Student: The target is a PadR family transcriptional regulator: MNATSASLLGLLDVCRGELTGGELVRVAQQRIGDFWSLTRSQVYRELAALETEGYVRPGARGARESRPYRITAEGRKVYRVWLTERLPDETIRIPLLLALAFGSRLPRRRLASLLAEAADEHRGRLDRYRAVDAELASADVDPYARATLSFGMHYEEAVLRWFATLPDEIRPSPPASDPRRKLTRRQDTS

The starting binder is an antibody Fv: VH: EVQLVQSGAEVKKPGSSVKVSCKASGYTSTDTDVSWVRQAPGQGLEWMGVIDLYSGNTNYAQKFQGRVTITADESTSTAYMELSSLRSEDTAVYYCARTVEENKRPFAYWGQGTLVTVSS VL: NFMLTQPHSVSESPGKTVTISCTRSSGDEKLKGVQWYQQRPGSAPTTVIYENDKRPSGVPDRFSGSIDSSSNSASLTISGLKTEDEADYYCQSFDIITLHFVFGGGTKLTVL

The predicted pose of the binder on its target:
Amino acid sequence: MNATSASLLGLLDVCRGELTGGELVRVAQQRIGDFWSLTRSQVYRELAALETEGYVRPGARGARESRPYRITAEGRKVYRVWLTERLPDETIRIPLLLALAFGSRLPRRRLASLLAEAADEHRGRLDRYRAVDAELASADVDPYARATLSFGMHYEEAVLRWFATLPDEIRPSPPASDPRRKLTRRQDTS
Amino acid sequence: EVQLVQSGAEVKKPGSSVKVSCKASGYTSTDTDVSWVRQAPGQGLEWMGVIDLYSGNTNYAQKFQGRVTITADESTSTAYMELSSLRSEDTAVYYCARTVEENKRPFAYWGQGTLVTVSS
Amino acid sequence: NFMLTQPHSVSESPGKTVTISCTRSSGDEKLKGVQWYQQRPGSAPTTVIYENDKRPSGVPDRFSGSIDSSSNSASLTISGLKTEDEADYYCQSFDIITLHFVFGGGTKLTVL
């Protein structure tokens, strides 16, 4: 059992009924996509494994040959135990911080541009979260889903506060308008 | 087989509360939902809310939010629905219903219904 | 929540076929996971169709269910209609946004 499998089983359990792999990708993006990334290929690969283990059952194919899946009683037991008793330790992997860790050996202008681009991305994400939160204010929405959205807003606010505290010698500058003039810029960040 | 037996009919005054019970016999599974559904005379079915017996979490229809409370007592296999600030339009038959654990089929088992009459 | 719309009433003669529709209000989400309940006067509802087209044990095979994605609707079809089929019929689905159950308004079937 891994996090991808637990996520798919959880989505099937919450949505009560059958979902195709395509529907699972869409529902995953809606309900957990802000903090848990699932690709289409991950979903289909894990569904095949979950079927083999007896945690999901396939339904009849629809007119477009999509196969829906339903969680089994055994599947419900396994993912609930995994989430409550076997959840792995959190690990933090932030590529921007990796770049900053070696920032003294990197071109200053490029690093400042990367910081500016990241700040804009985080600002955009916070704006999107606030818009979603405002839309949910008028609905009777699952409080656990509201809690994960609230976490995202607090996280993005903290990241933006951190950007504002950076020393002048590493402060973000406006992003370059056309990166095609500098072929190696993206290579410096990978 | 699961059977749901509800408490008897009640006559209530406007502004009071009613608490209807729903006792299950035949199993003790916690991986199921108990919903409450009402039906006013000559009207259709109206879902009021649900309790998930596994987690203990509740979810209420918007219309009843703030007036309805659904609870369960594992030791007696009994679910309860309490509706407060009663009005004449709350006169209805109140049903409890449970899911089938194996495939989570909703509203598979229904109680016999409890008539609640709200009159001055 | 979305709404499920059913005709108020339908009628048909014994031996004939009747179809009761259930249409989800407009929106981006497709109708799925539809149950159908039969309720006779003075009785609690009973399931005749679940998960769009499945029959519980004991329900005659003349009861069938279907879903039409293009019209975002479900249908209950009763063939070989009998006088005992005279009842109210409700469709029901689930709103994955609110996690609420949604019932249709009900259809009175009269067998003439």
């Amino acid at each position: 059992m891994n996090a991808t499998s637990a996520s798919l089983l959880g989505l099937l359990d919450v949505c009560r009924g059958e979902l195709t792999g395509g529907e699972l990708v869409r529902v995953a993006q809606q309900r957990i996509g802000d903090f848990w990334s699932l690709t289409r290929s991950q979903v289909y690969r894990e569904l095949a494994a979950l079927e083999t283990e007896g945690y999901v059952r396939p339904g009849a194919r629809g007119a477009r040959e999509s196969r829906p899946y339903r969680i089994t009683a055994e599947g419900r037991k396994v993912y609930r135990v995994w989430l409550t008793e076997r959840l792995p330790d959190e690990t933090i992997r932030i590529p921007l911080l990796l770049a900053l860790a070696f920032g003294s050996r990197l071109p200053r202008r490029r690093l400042a541009s990367l910081l500016a681009e990241a700040a804009d991305e985080h600002r955009g994400r916070l704006d999107r979260y606030r818009a979603v939160d405002a839309e949910l204010a008028s609905a009777d929405v699952d409080p656990y889903a509201r809690a994960t959205l609230s976490f995202g807003m607090h996280y993005e606010e903290a990241v933006l506060r951190w950007f504002a505290t950076l020393p002048d010698e590493i402060r973000p500058s406006p992003p370059a308008s056309d990166p095609r003039r500098k072929l190696t810029r993206r290579q410096d960040t990978s | 087989e699961v059977q749901l037996v509800q408490s008897g009919a009640e006559v209530k005054k406007p502004g009071s509360s009613v608490k209807v019970s729903c006792k299950a016999s035949g199993y003790t599974s916690t991986d199921t939902d108990v919903s409450w559904v009402r039906q006013a005379p000559g009207q259709g079915l109206e879902w009021m809310g649900v309790i998930d017996l596994y987690s203990g979490n509740t979810n209420y229809a918007q219309k009843f939010q703030g007036r309805v409370t659904i609870t369960a007592d594992e030791s007696t296999s009994t679910a309860y629905m309490e509706l407060s600030s009663l009005r004449s339009e709350d006169t209805a038959v109140y049903y409890c219903a449970r899911t089938v654990e194996e495939n989570k089929r909703p509203f598979a088992y229904w109680g016999q219904g409890t008539l609640v009459t709200v009159s001055s | 929540n979305f709404m499920l719309t059913q005709p108020h009433s339908v009628s048909e003669s014994p031996g004939k076929t009747v179809t009761i529709s259930c249409t989800r209000s407009s929106g981006d989400e497709k109708l799925k996971g539809v149950q159908w309940y039969q309720q006779r006067p003075g009785s609690a509802p009973t399931t005749v169709i679940y998960e769009n087209d499945k029959r519980p044990s004991g329900v005659p095979d003349r009861f069938s269910g279907s879903i039409d994605s293009s019209s975002n609707s479900a249908s209950l079809t009763i063939s070989g209609l009998k006088t005992e089929d005279e009842a109210d019929y409700y469709c029901q689905s689930f709103d994955i946004i609110t996690l609420h159950f949604v019932f249709g308004g009900g259809t009175k079937l009269t067998v003439l």

Where do they meet?

Tutor: The light chain covers the target's Cys15–Leu19 stretch and the loop around Asp140, while the heavy chain reaches Arg16 and the helical Arg76 and Arg80. Binder residues carry H: or L:, target residues have no prefix, and numbering is sequential along each chain. All structures and outcomes here come from comparing computed models, not from measurements.

Student: H:Asp31 forms salt bridges with Arg76 and Arg80, and H:Glu101's backbone hydrogen-bonds to Arg76. H:Glu102 grazes Ala73 and Arg76, and L:Thr98 grazes Asp140. Are H:D31A, H:E101S, H:E102I and L:T98P likely to reinforce the interaction?

Tutor: No, they are predicted to undermine it severely, leaving no reliable pose. Removing acids beside arginines may contribute.

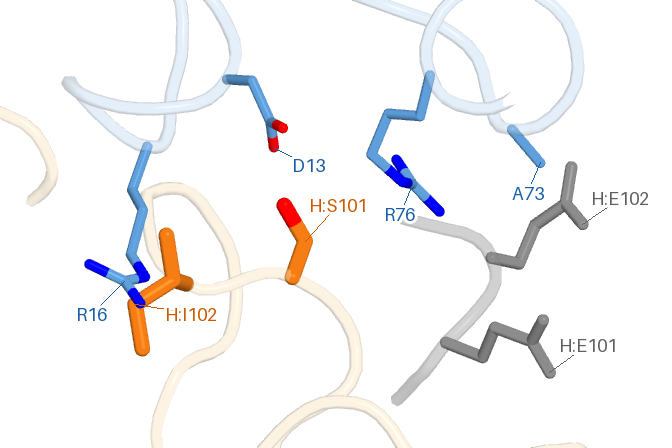
H:E102I and H:E101S near Ala73 and Arg76, with old side chains gray, new ones orange and target residues blue. Throughout, dashed lines are the polar contacts of just the one model drawn; the text counts only contacts that most of the models share.

Student: H:Asn57 brushes Tyr144, and L:Glu51 pairs with Arg70 near Glu18. L:Phe94 rests against Cys15 and Arg16, and L:Phe101 against Arg16. With H:N57S, L:E51K, L:F94E and L:F101M, does the binder hold on differently?

Tutor: Yes, it is predicted to lose much of its hold. Its placement is uncertain, but a lysine facing Arg70 and two lost rings are plausible costs.

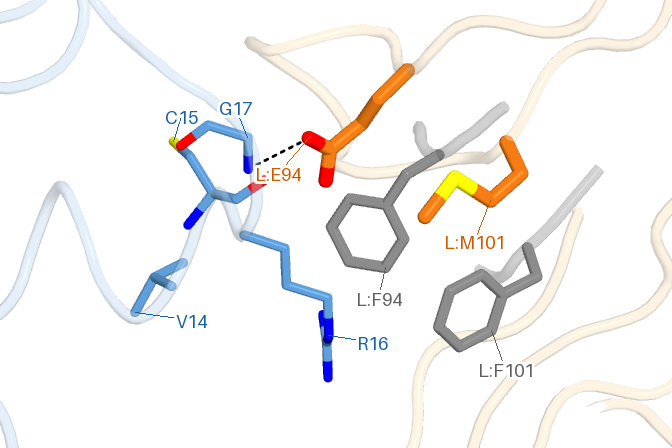
L:F94E and L:F101M beside Cys15 and Arg16.

Student: Following L:F94V alone, at that CDR-L3 contact with Cys15 and Arg16, how does the candidate compare with the template, our best design so far?

Tutor: Predicted binding is far worse, with no dependable pose. Valine is probably too short to replace the ring's packing.

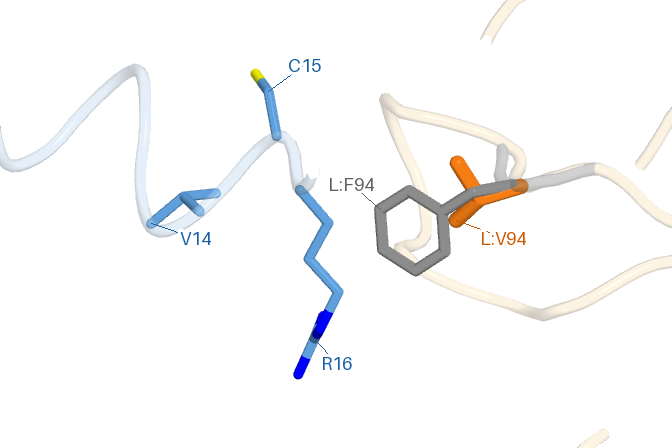
L:F94V beside Val14, Cys15 and Arg16.

Student: H:Asp31 pairs with Arg76 and Arg80, and H:Tyr54 lies against Arg80. Are H:D31E and H:Y54I likely to strengthen binding?

Tutor: No, modelled binding weakens sharply and the pose becomes uncertain. Charge is preserved, so the acid's extra length or the missing ring may matter.

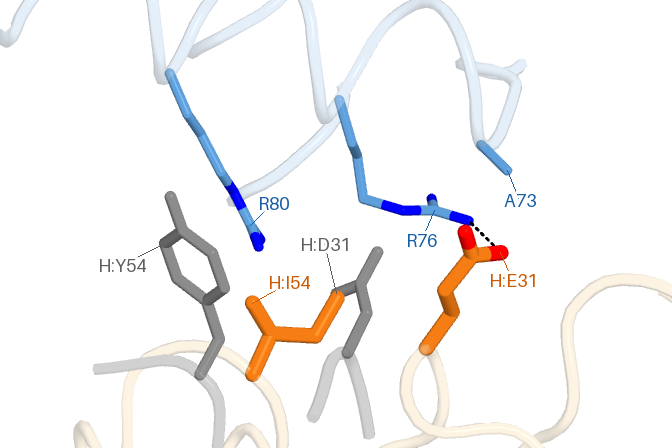
H:D31E and H:Y54I near Arg76 and Arg80.

Student: H:Asp33 forms a salt bridge with Arg16. Does the hold change with H:D33W, plus H:Y54D, L:F94E and L:T98F at the Arg80, Cys15–Arg16 and Asp140 contacts?

Tutor: Yes, the predicted hold is much poorer. With no trustworthy pose, I can only suspect the lost salt bridge and aromatic packing.

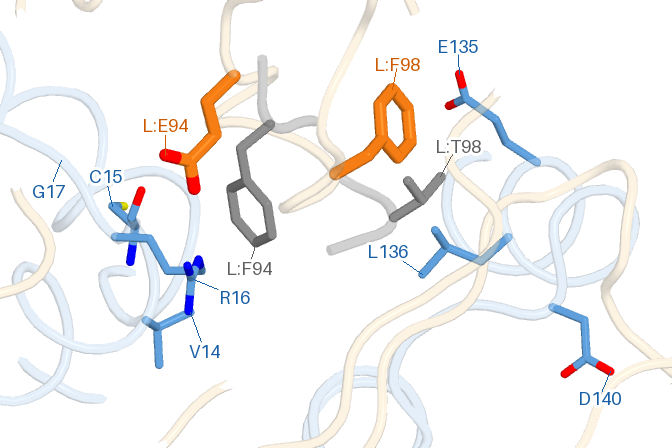
L:F94E and L:T98F with Cys15, Arg16 and Asp140.

Student: L:Phe94 touches Cys15 and Arg16, while nearby L:Ile97 has no consistent partner. How does binding compare following L:F94Y and L:I97W?

Tutor: It is predicted to be better, and this candidate replaces the starting design as template. L:Tyr94 keeps the packing and hydrogen-bonds to Val14's backbone. L:Trp97 lies against Gln30, Leu136 and Ala145, with a backbone-to-backbone hydrogen bond to Asp142. Its broad ring plausibly covers unused surface, though either mutation could help.

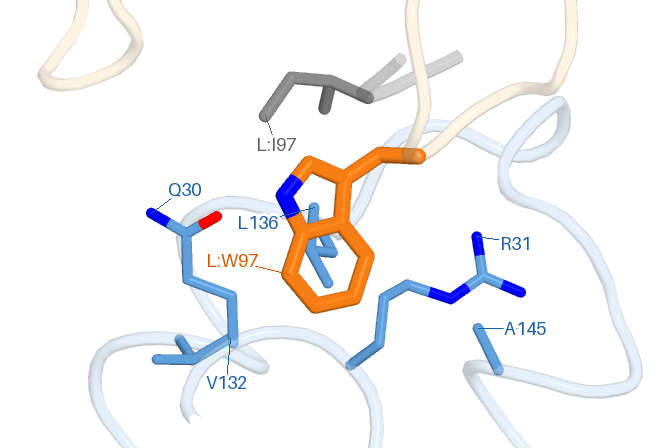
L:I97W among Gln30, Leu136 and Ala145.

Student: Now H:Glu101 pairs with Arg76, L:Glu51 sits near Glu18, and L:Tyr94 and L:Phe101 both touch Arg16. Are H:E101Y, L:E51D, L:Y94R and L:F101N likely to reinforce the interaction?

Tutor: No, it is predicted to suffer greatly, with no settled pose. Putting arginine beside Arg16 may cause repulsion, on top of the lost rings and salt bridge.

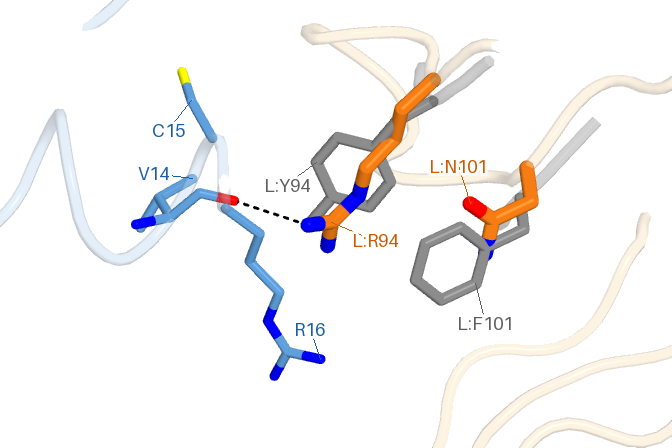
L:Y94R and L:F101N near Val14, Cys15 and Arg16.

Student: H:Tyr54 meets Arg80, and H:Glu102 skims Arg57, Arg70 and Ala73. L:Tyr94 covers Val14–Arg16, and L:Trp97 the Gln30–Leu136 patch. Do H:Y54N, H:E102S, L:Y94R and L:W97K alter the hold?

Tutor: Yes, the computed hold drops steeply, and no clear placement emerges. Three aromatic side chains disappear together, so none can be singled out.

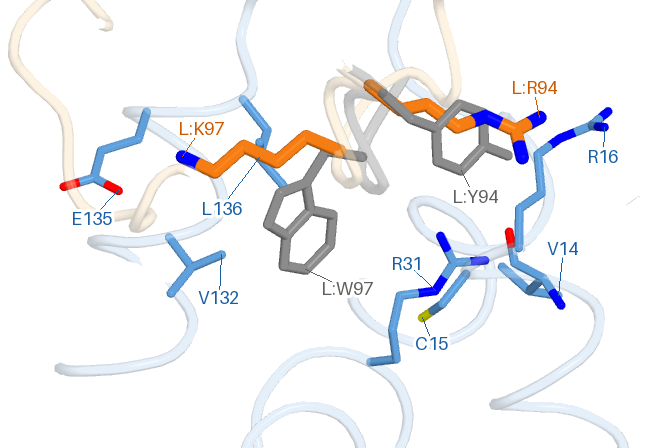
L:W97K and L:Y94R with Cys15, Arg16, Arg31 and Leu136.

Student: L:Ile96 touches Cys15 and Val27, and its backbone bonds to Arg31. How does L:I96D compare when joined by H:Y54V, H:E102T and L:W97K at the contacts just described?

Tutor: Expected binding is far worse, and the pose is unresolved. Charges may be poor substitutes for nonpolar packing in CDR-L3.

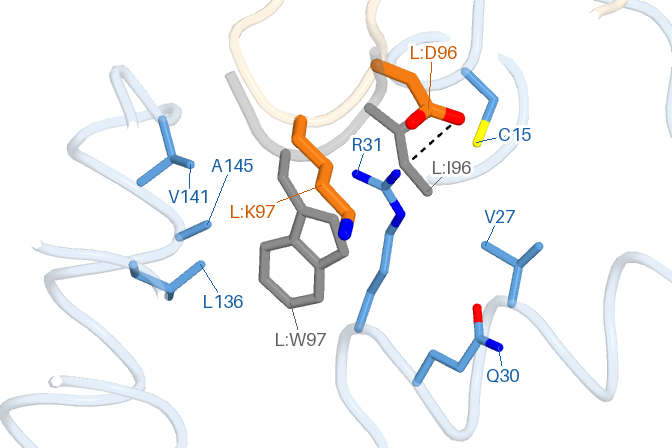
L:W97K and L:I96D near Cys15, Val27, Gln30 and Leu136.

Student: H:Lys104 sits near Arg76 and L:Glu51 near Glu18, both like-charge pairings. Are H:K104Y and L:E51L likely to reinforce binding, together with L:Y94F and L:I96T at the Cys15 contacts?

Tutor: Yes, the prediction improves, and this becomes the template. H:Tyr104 lies against Arg16, Gly17 and Arg70, and L:Leu51 against Gly17 and Glu18. L:Thr96 adds a hydrogen bond to Arg31, while the restored L:Phe94 keeps its packing without the Val14 bond. H:Glu101 gains a salt bridge and backbone hydrogen bond with Arg70, and L:Phe101 leaves Arg16. Trading repulsion for packing probably helps, though no mutation is isolated.

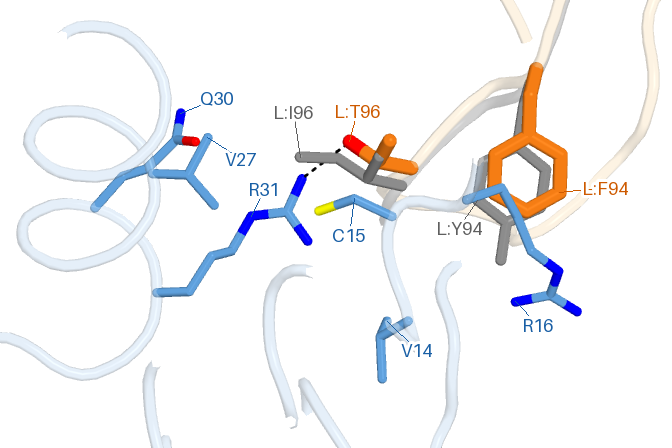
L:Y94F and L:I96T near Cys15, Arg16 and Arg31.

Student: L:Trp97 now contacts Gln30, Arg31, Leu136 and Asp142's backbone. If we swap in L:W97R, does the hold change?

Tutor: Yes, the modelled hold is far weaker. Arginine only skims Ala139, Val141 and Asp142, and L:Thr96 loses its added bond to Arg31. This suggests that tryptophan's ring braces the loop against the target.

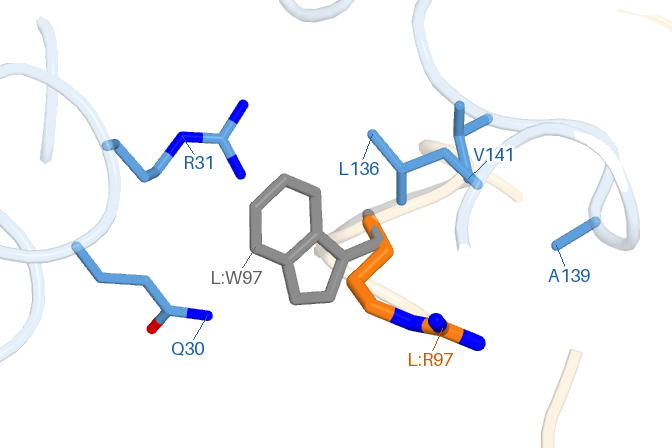
L:W97R near Gln30, Arg31, Leu136 and Val141.

Student: L:Phe94 and L:Trp97 have their contacts as before, while L:Thr98 touches Asp140 and L:Leu99 touches Asp142. How does binding compare following L:F94Y, L:W97Y, L:T98R and L:L99H?

Tutor: It is predicted to be far worse. L:Tyr94 hydrogen-bonds to Arg16 but leaves Cys15, L:Arg98 stays against Asp140, and L:His99 hydrogen-bonds to Asp142. L:Tyr97 retains only Arg31, and CDR-H3 loses its Arg70 contacts. The new bonds apparently cannot repay those losses.

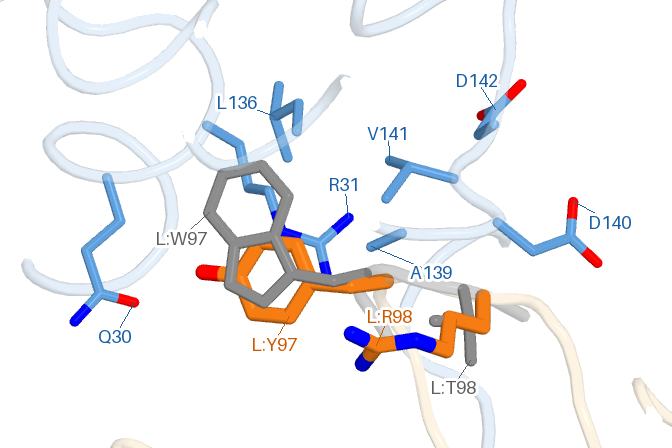
L:W97Y and L:T98R near Arg31, Leu136 and Asp140.

Student: L:Gly33 in CDR-L1 makes no lasting contact. Is L:G33D likely to reinforce the interaction?

Tutor: Yes, predicted binding improves, and the mutation joins the template. Aspartate touches Gly17, hydrogen-bonds to Glu18's backbone and forms a salt bridge with Arg64. Neighboring L:Lys32 gains bonds to the backbones of Cys15 and Arg16. The short acid seems to fasten CDR-L1 to two target loops.

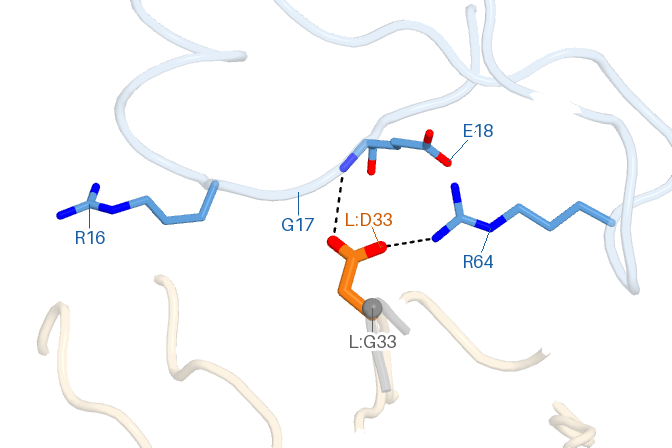
L:G33D beside Gly17, Glu18 and Arg64.

Student: L:Glu29 pairs with Arg26 and hydrogen-bonds to Gln30, and L:Leu51 rests against Glu18. Do L:E29M and L:L51F change the hold?

Tutor: Yes, it is predicted to loosen. L:Met29 touches Val27, L:Phe51 meets Arg70, and H:Glu101 shifts from Arg70 to Arg76. The lost polar contacts or crowding at Arg70 could be responsible.

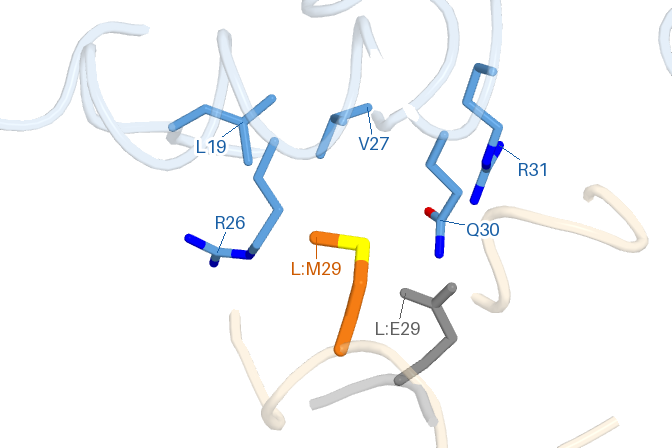
L:E29M near Arg26, Val27 and Gln30.

Student: H:Tyr54 lies against Arg80, while L:Thr96 touches Cys15 and bonds to Arg31. How does the candidate with H:Y54D and L:T96M compare?

Tutor: Its computed binding is far worse, without a credible pose. Methionine lacks threonine's hydroxyl and aspartate lacks tyrosine's ring, and either loss might matter.

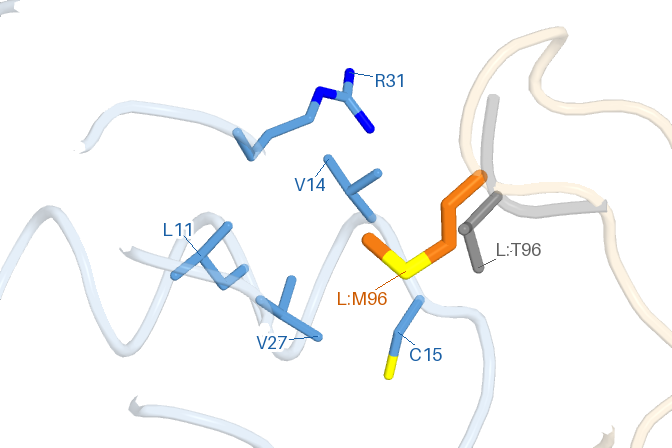
L:T96M near Cys15, Val27 and Arg31.

Student: L:Asp33 engages Gly17, Glu18 and Arg64. Is L:D33S likely to strengthen the interaction?

Tutor: No, it is predicted to weaken. Serine merely brushes Arg16 and Gly17, and CDR-H3 loses its Arg70 contacts. With both glycine and serine poorer here, the carboxylate probably matters.

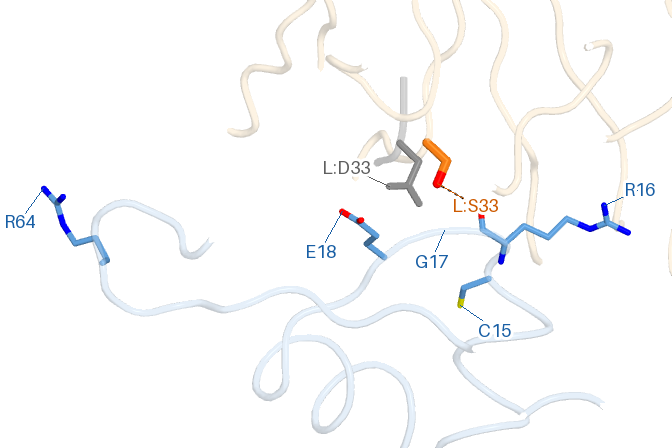
L:D33S near Gly17, Glu18 and Arg64.

Student: Which design comes out best?

Tutor: The template carrying H:K104Y, L:G33D, L:E51L, L:I96T and L:I97W. It has a confidently modelled interface and is predicted to bind far better than the start: VH: EVQLVQSGAEVKKPGSSVKVSCKASGYTSTDTDVSWVRQAPGQGLEWMGVIDLYSGNTNYAQKFQGRVTITADESTSTAYMELSSLRSEDTAVYYCARTVEENYRPFAYWGQGTLVTVSS VL: NFMLTQPHSVSESPGKTVTISCTRSSGDEKLKDVQWYQQRPGSAPTTVIYLNDKRPSGVPDRFSGSIDSSSNSASLTISGLKTEDEADYYCQSFDTWTLHFVFGGGTKLTVL

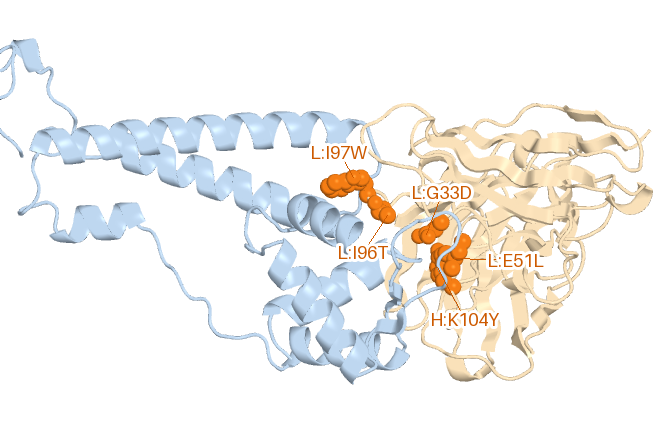
The final complex, with the target pale blue, the binder pale orange and side chains differing from the start as orange spheres.

Student: What does this target want from a binder?

Tutor: The predictions most directly favor an aromatic ring at L:94 against Cys15 and Arg16, tryptophan at L:97 across Gln30, Arg31 and Leu136, and aspartate at L:33 reaching Arg64 and Glu18's backbone.

Less certainly, since these changed in groups, they favor acids facing arginines at H:31, H:101 and L:29, tyrosines lying against arginines at H:54 and H:104, leucine at L:51 beside Glu18, and threonine at L:96 bonding to Arg31. They argue against shrinking the aromatic contacts, replacing them with charges, or setting like charges face to face.